# Substitutions in a nanobody designed against an AcrIC5-like domain-containing protein

Target, AcrIC5-like domain-containing protein: MKRFNEEFEINQDLMDTIASYMDDDKREHVHFELAPCTCEEFIRRYLELDPDFEDLLYQEFGIEV

Starting nanobody binder, numbered sequentially along the chain: QVQLQESGGGLVQAGGSLRLSCAASGSSVSDNLLGWYRQAPGKQRELVAAIRRSGNPIYANSVKGRFTISRDNAANTVYLQMNSLKPEDTAVYYCNVIVIKGLGDADNYWGQGTQVTVSS

Here is the predicted structure of the unmutated complex.
């Protein structure tokens, strides 16, 4: 079980893959709202707009928020 | 690398209209996120309107129905049409381009700002 940590900031391929599963409109909304920010800050805010994505993170990537 | 030039600000009476323009160079407006922010004296900068790469807009609640964001890809320019202006719309308006590099990783580019003053 993986948690949010600095590994996400380093592993760009993982981050790009996770981004590809996100809703485009919501992902861009978070960019307008927060960027620049850390990947952890981004994903936590995104989950507020798309709570079901938390289950996808666990099921597809083994990541627990 | 990205340069932004705002124009169209000025003094207008309440109920009037203005159209702001933001000409971009060094990056295409259709490939990036563009928005208009404003900052009144003593207040924090706030998002007014933004346009997603799809063209789907975002508006602050205070301007919905009065302001319209649009872009002209051929002219590489973004516009803010401001109708039914109120004194509380008085602020410096800034054009912003967000060049996305990853989740949360972005370069923000800002114009110099254009003053909008709405008199009663």

All structures and effects described here were predicted computationally, and none was verified by measurement.

## The CDR3 tip and the surface around target F32

If given G102V, the binder was predicted to bind the target worse than the starting design, which served as the template. G102, in CDR3, had formed a backbone hydrogen bond to target H31, whereas the candidate could not be placed reliably on the target. Valine branches at its β-carbon, next to the backbone, and may have restricted the shape of the loop.

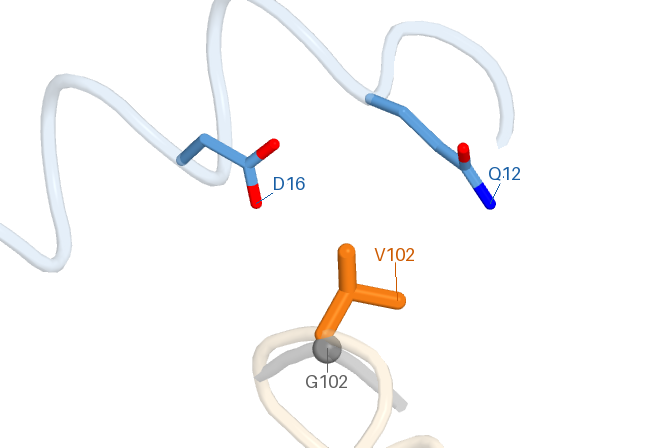
Binder substitution G102V near target Q12 and D16, with the old side chain in gray, the new one in orange and target residues in blue. Dashes in these pictures mark polar contacts in a single prediction; the discussion ignores those that don't recur across predictions.

Introducing A50I in CDR2 lowered predicted binding, and the template was retained. The alanine methyl group had rested against target F32, and with isoleucine no dependable binding geometry emerged. Both side chains are nonpolar, so the likelier problem was too little room beside the aromatic ring.

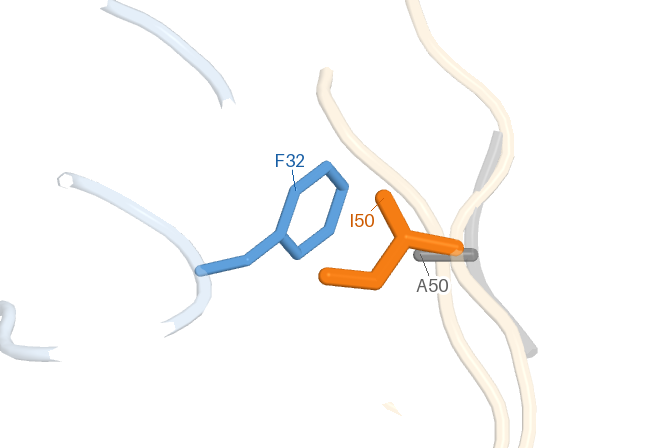
A50I beside target F32, with the candidate superimposed on the template's pose.

Two substitutions were made together, G35A in CDR1 and G104T in CDR3, and the predicted outcome for binding was a decline. Binder G35 had only grazed target F32, while G104 had shared a backbone-to-backbone hydrogen bond with target C37. The candidate's position was uncertain. Either side chain could have crowded a site that glycine had left open, and neither was kept.

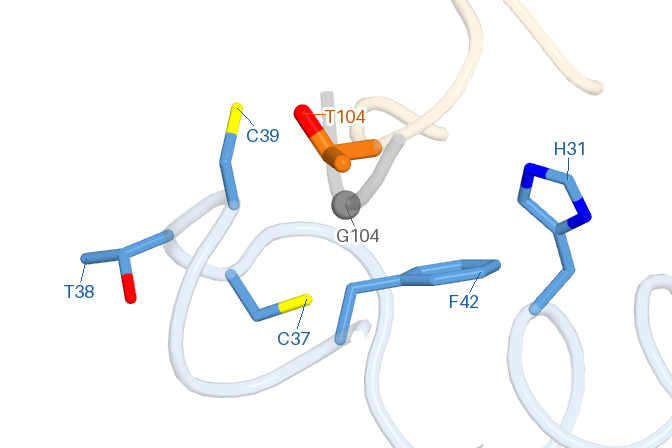
G104T among target H31, C37, T38, C39 and F42.

With L33E in CDR1 and L103F in CDR3, the binder was expected to bind less well than the template. Binder L33 had lain against target E28 and F32, and L103 had occupied a largely hydrophobic patch formed by target A19, M22, R27, F42 and I43. No trustworthy complex was obtained. Glutamate may have been repelled by target E28, or the rigid phenyl ring may have fitted the patch poorly; the two effects were not separated.

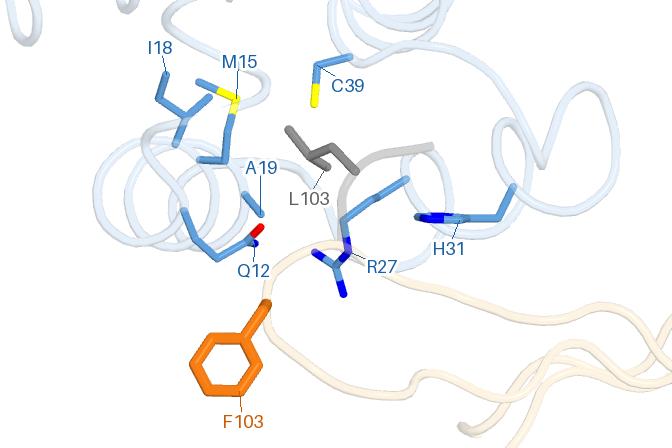
L103F overlaid on the template's pose, with target residues including M15, A19, R27, H31 and C39.

Introducing L33Y alone reduced computed binding, so leucine stayed. Its contacts with target E28 and F32 gave way to a poorly defined interface. Although tyrosine can stack with phenylalanine, its longer, flatter side chain probably did not suit the space that leucine had filled.

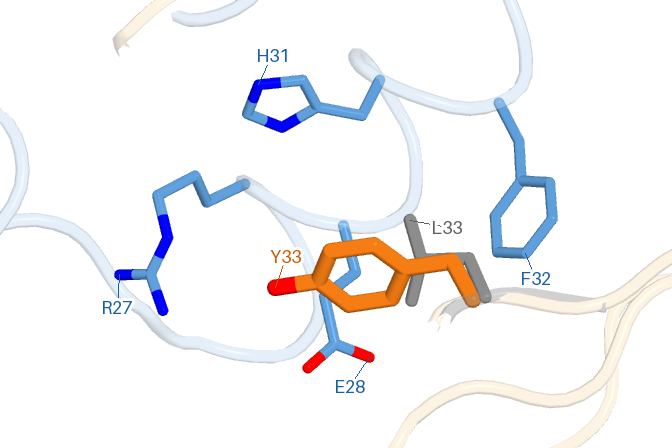
L33Y with target R27, E28, H31 and F32.

## The acidic face at target D25 and E28, and neighboring sites

The CDR2 substitution R52P was made, and the modelled result was weaker binding than the template's. Binder R52 had formed a salt bridge with target D25, hydrogen-bonded to its backbone, and lain along both D25 and E28. The candidate had no well-supported orientation. Proline offers neither positive charge nor a hydrogen-bond donor, and it may also have distorted the loop.

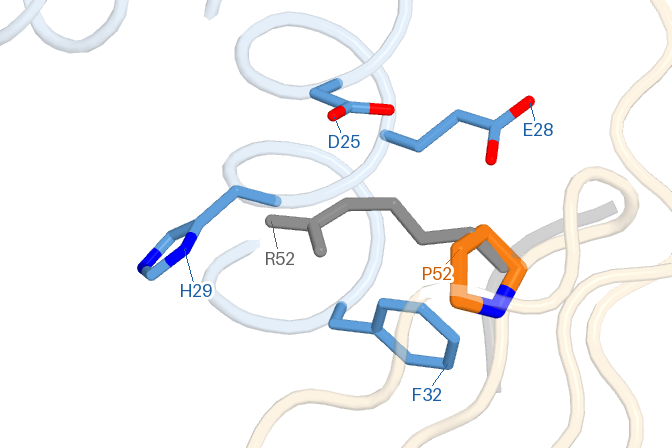
R52P superimposed on the template's pose, with target D25, E28, H29 and F32.

If given L33V and G104I, the binder was predicted to bind worse, and both were discarded. The template's packing of L33 against target E28 and F32, and its backbone bond from G104 to target C37, could not be traced in the uncertain model. Valine may have been too short to replace leucine, or isoleucine too bulky for the CDR3 tip.

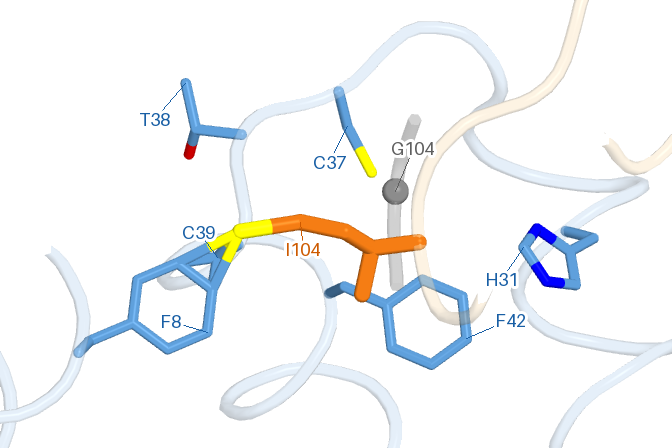
G104I among target F8, H31, C37, T38, C39 and F42.

Introducing L33I together with R53K in CDR2 lowered expected binding, leaving the template unchanged. Binder R53 had made a salt bridge and a backbone hydrogen bond to target E28, which binder L33 also touched. The new contacts could not be assigned with confidence. Both substitutions preserved chemical character, which suggested a sensitivity to shape, although this candidate alone did not show at which position.

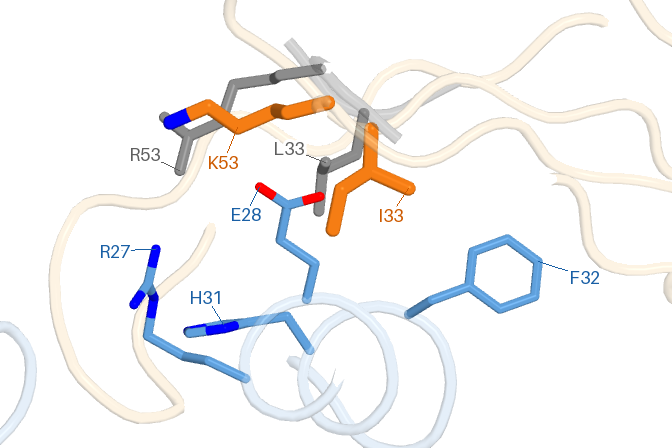
L33I and R53K with target R27, E28, H31 and F32.

The binder received R52N, and the predicted outcome was a decline in binding relative to the template. No reliable arrangement replaced the arginine's contacts with target D25 and E28. Asparagine can donate hydrogen bonds, but it is short and neutral, so polarity alone appeared insufficient at this acidic surface.

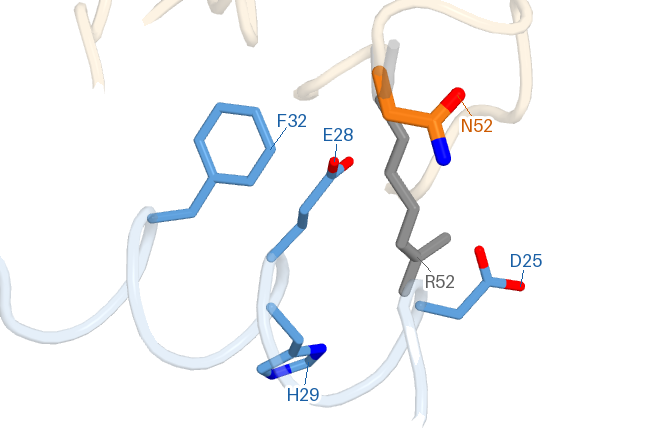
R52N laid over the template's pose, with target D25, E28, H29 and F32.

With L103Q, the binder was expected to bind the target less well, and leucine was retained. The template had seated this CDR3 side chain against target A19, M22, R27, F42 and I43, whereas the candidate's placement was doubtful. Burying an amide among mostly nonpolar groups probably cost interactions with water that the patch could not repay.

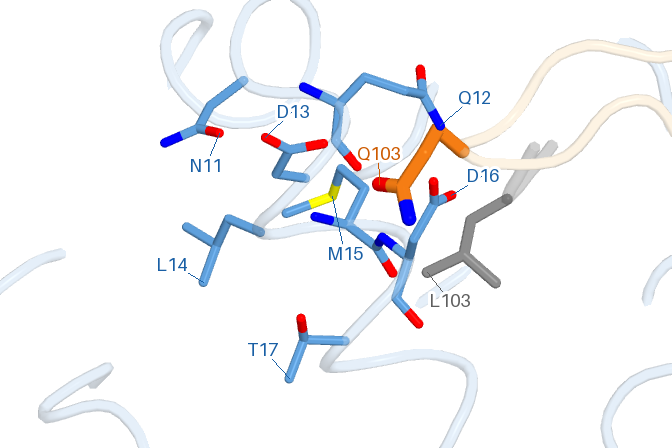
L103Q overlaid on the template's pose, with the target segment from N11 to T17.

Introducing R52E with D105S in CDR3 lowered predicted binding, and neither was carried forward. Binder D105 had made only glancing contact with target C37, while R52 had been paired with target D25. The candidate gave no credible complex. Charge reversal beside target D25 and E28 was the more plausible cause, in line with the other substitutions of R52, but a contribution from D105S was not excluded.

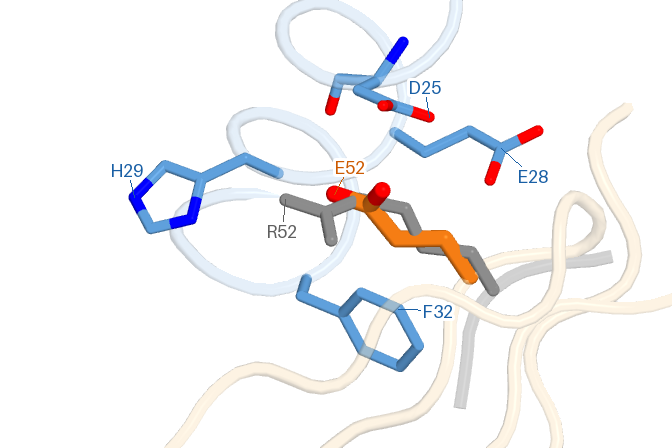
R52E with target D25, E28, H29 and F32.

## The target helix from R27 to F32

The substitution G102N was made, and the computed outcome was essentially no change in binding. Asparagine kept the backbone hydrogen bond to target H31, added a hydrogen bond to target Q12 and touched target M15. Binder L103 also gained contacts with target I18 and C39. These additions did not explain the neutral result, and the template kept glycine. The position could evidently accept a side chain, so valine's branching or nonpolar character had probably been the earlier difficulty.

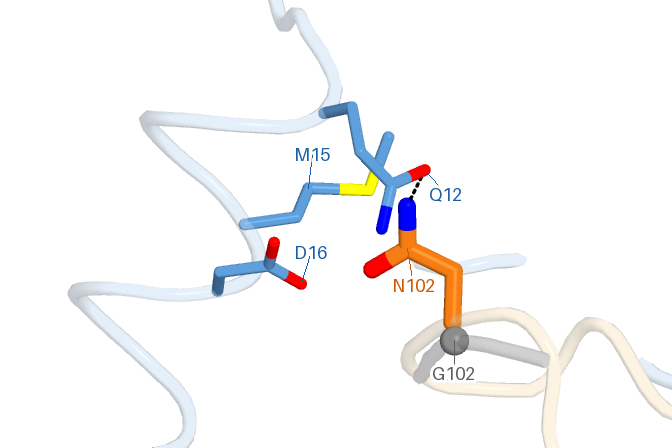
G102N with target Q12, M15 and D16.

If given R53K alone, the binder was predicted to bind about as well as the template, which stayed in place. Lysine retained the backbone hydrogen bond to target E28 and lay against that residue. It lost the salt bridge, but also the close approach to positively charged target R27, and these effects may have offset each other. Elsewhere, binder G104 gained a backbone hydrogen bond to target H31, and binder N108 lost its bond to the backbone of target A35. The result pointed to L33I as the likelier liability in the earlier pair.

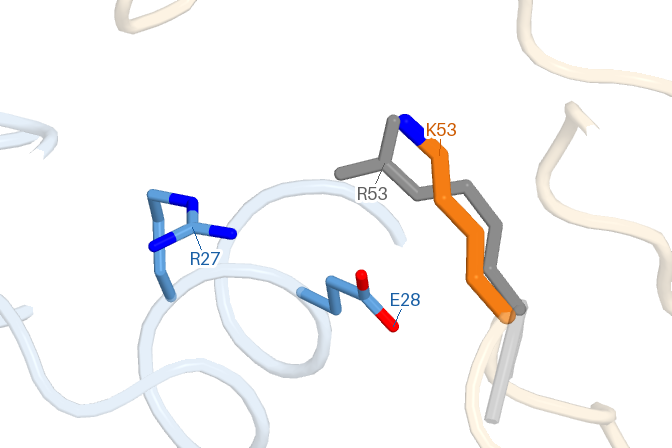
R53K beside target R27 and E28.

Introducing I100V in CDR3 raised predicted binding, and this candidate became the template. Valine, one carbon smaller, rested against target H31 as isoleucine had. The differences appeared farther along the loop, where binder L103 gained contact with target C39 and binder G104 gained a backbone hydrogen bond to target H31. The smaller side chain may have allowed the CDR3 tip to settle closer to the target.

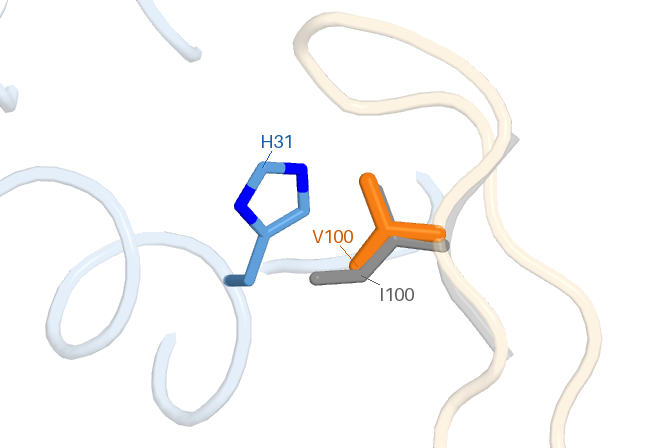
I100V beside target H31.

Two substitutions were added, I58L in CDR2 and I98L in CDR3, and the predicted outcome for binding was an improvement. Both joined I100V in the template. Binder position 58 kept its contacts with target H29 and F32, while position 98 shifted from target F32 to H31 and A35. Binder L103 lost its contact with target C39. Moving the branch point away from the backbone may have improved the fit along the helix, but the gain could not be assigned to either substitution alone.

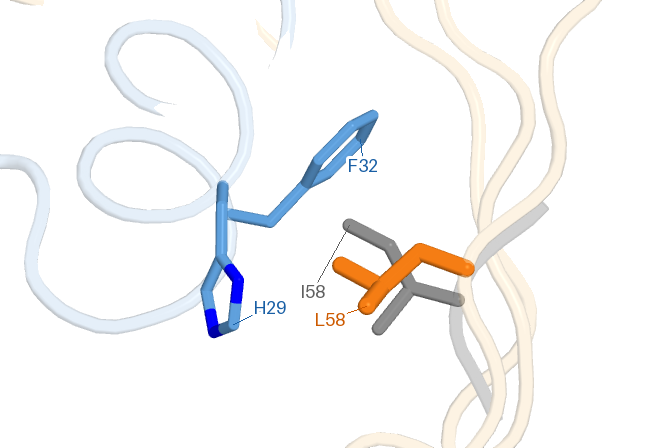
I58L with target H29 and F32.

## Target H31 and the loop from A35 to T38

With R53N in CDR2 and N108F in CDR3, the binder was expected to bind far worse, and the pair was rejected. In the template, R53 had made a backbone hydrogen bond to target E28 while lying near target R27, and N108 had only brushed target A35 and P36. The candidate could not be positioned convincingly. Since lysine had been tolerated at position 53, the loss of length or charge may have mattered, or phenylalanine may have crowded the target loop.

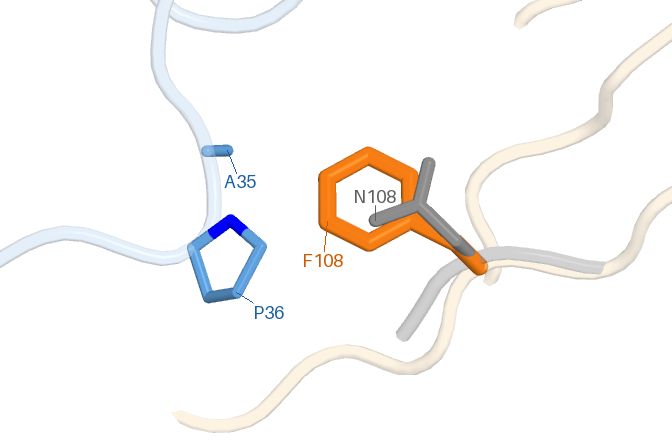
N108F superimposed on the template's pose, with target A35 and P36.

Introducing G104A greatly raised predicted binding, and it was incorporated into the template. Alanine preserved the backbone-to-backbone hydrogen bond with target C37 and added packing against target C37, C39 and F42. The backbone hydrogen bond to target H31 passed from binder position 104 to L103, which regained contact with target C39 and lost it with target R27. Binder L33 also reached target H31. A methyl group probably filled a small recess while limiting the loop's flexibility. Threonine and isoleucine may have been too large for that recess, although each had been tested only alongside another substitution and on the starting template.

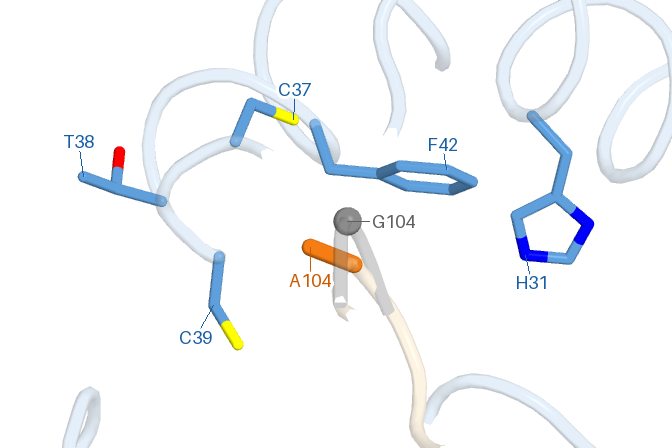
G104A among target H31, C37, T38, C39 and F42.

The substitution L98V was made, and the modelled outcome was a decline in binding, so leucine was kept. Binder L98 had lain against target H31, whereas valine touched target F32, as the original isoleucine had. A new contact between binder A106 and target A35 did not compensate. Both β-branched residues thus contacted F32, suggesting that leucine's shape was better suited to reaching H31.

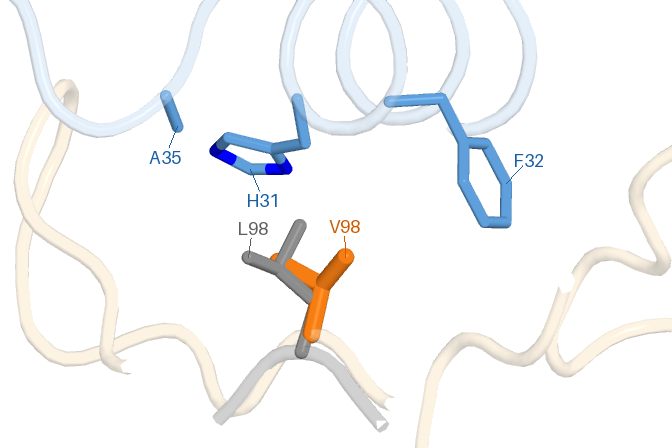
L98V with target H31, F32 and A35.

## The interface as a whole

The best design carried I58L, I98L, I100V and G104A. It was predicted to bind far better than the starting nanobody, and its interface was modelled with confidence.

Best design: QVQLQESGGGLVQAGGSLRLSCAASGSSVSDNLLGWYRQAPGKQRELVAAIRRSGNPLYANSVKGRFTISRDNAANTVYLQMNSLKPEDTAVYYCNVLVVKGLADADNYWGQGTQVTVSS

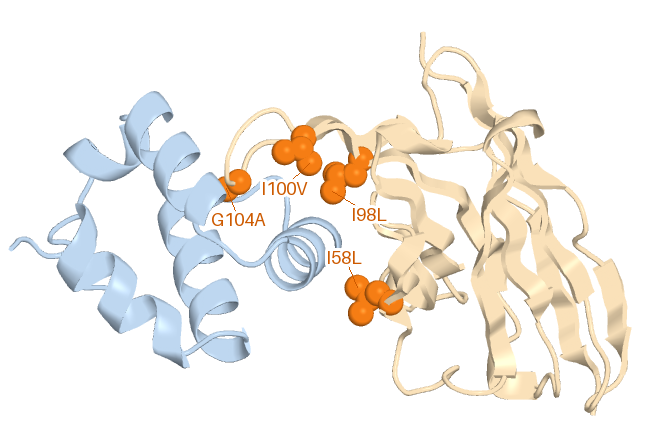
The whole final complex, with the target in pale blue, the binder in pale orange and side chains that differ from the start as orange spheres.

The predictions favored a binder that surrounded target H31 and F32 with closely fitted aliphatic side chains: leucine at positions 33, 58 and 98, alanine at 50 and valine at 100. Binder Y37, in the framework, added a hydrogen bond to the backbone of target F32. At the CDR3 tip, they favored L103 in the hydrophobic patch of target M15, A19, M22, C39, F42 and I43, followed by a small alanine at 104 that packed against the target while keeping the backbone bond to target C37.

At the acidic face, the predictions favored the long, positively charged binder R52 against target D25 and E28, with binder N56 also hydrogen-bonded to D25. Binder position 53 accepted arginine or lysine, and position 102 glycine or asparagine.

They disfavored replacing binder R52 or L33, and placing isoleucine at 50, valine at 98 or 102, or glutamine at 103. Phenylalanine at 103, β-branched residues at 104 and the R53N and N108F pair also appeared best avoided, though that evidence came only from combined substitutions. Overall, predicted binding improved through small adjustments of nonpolar size and shape, with the charged anchor at position 52 left in place.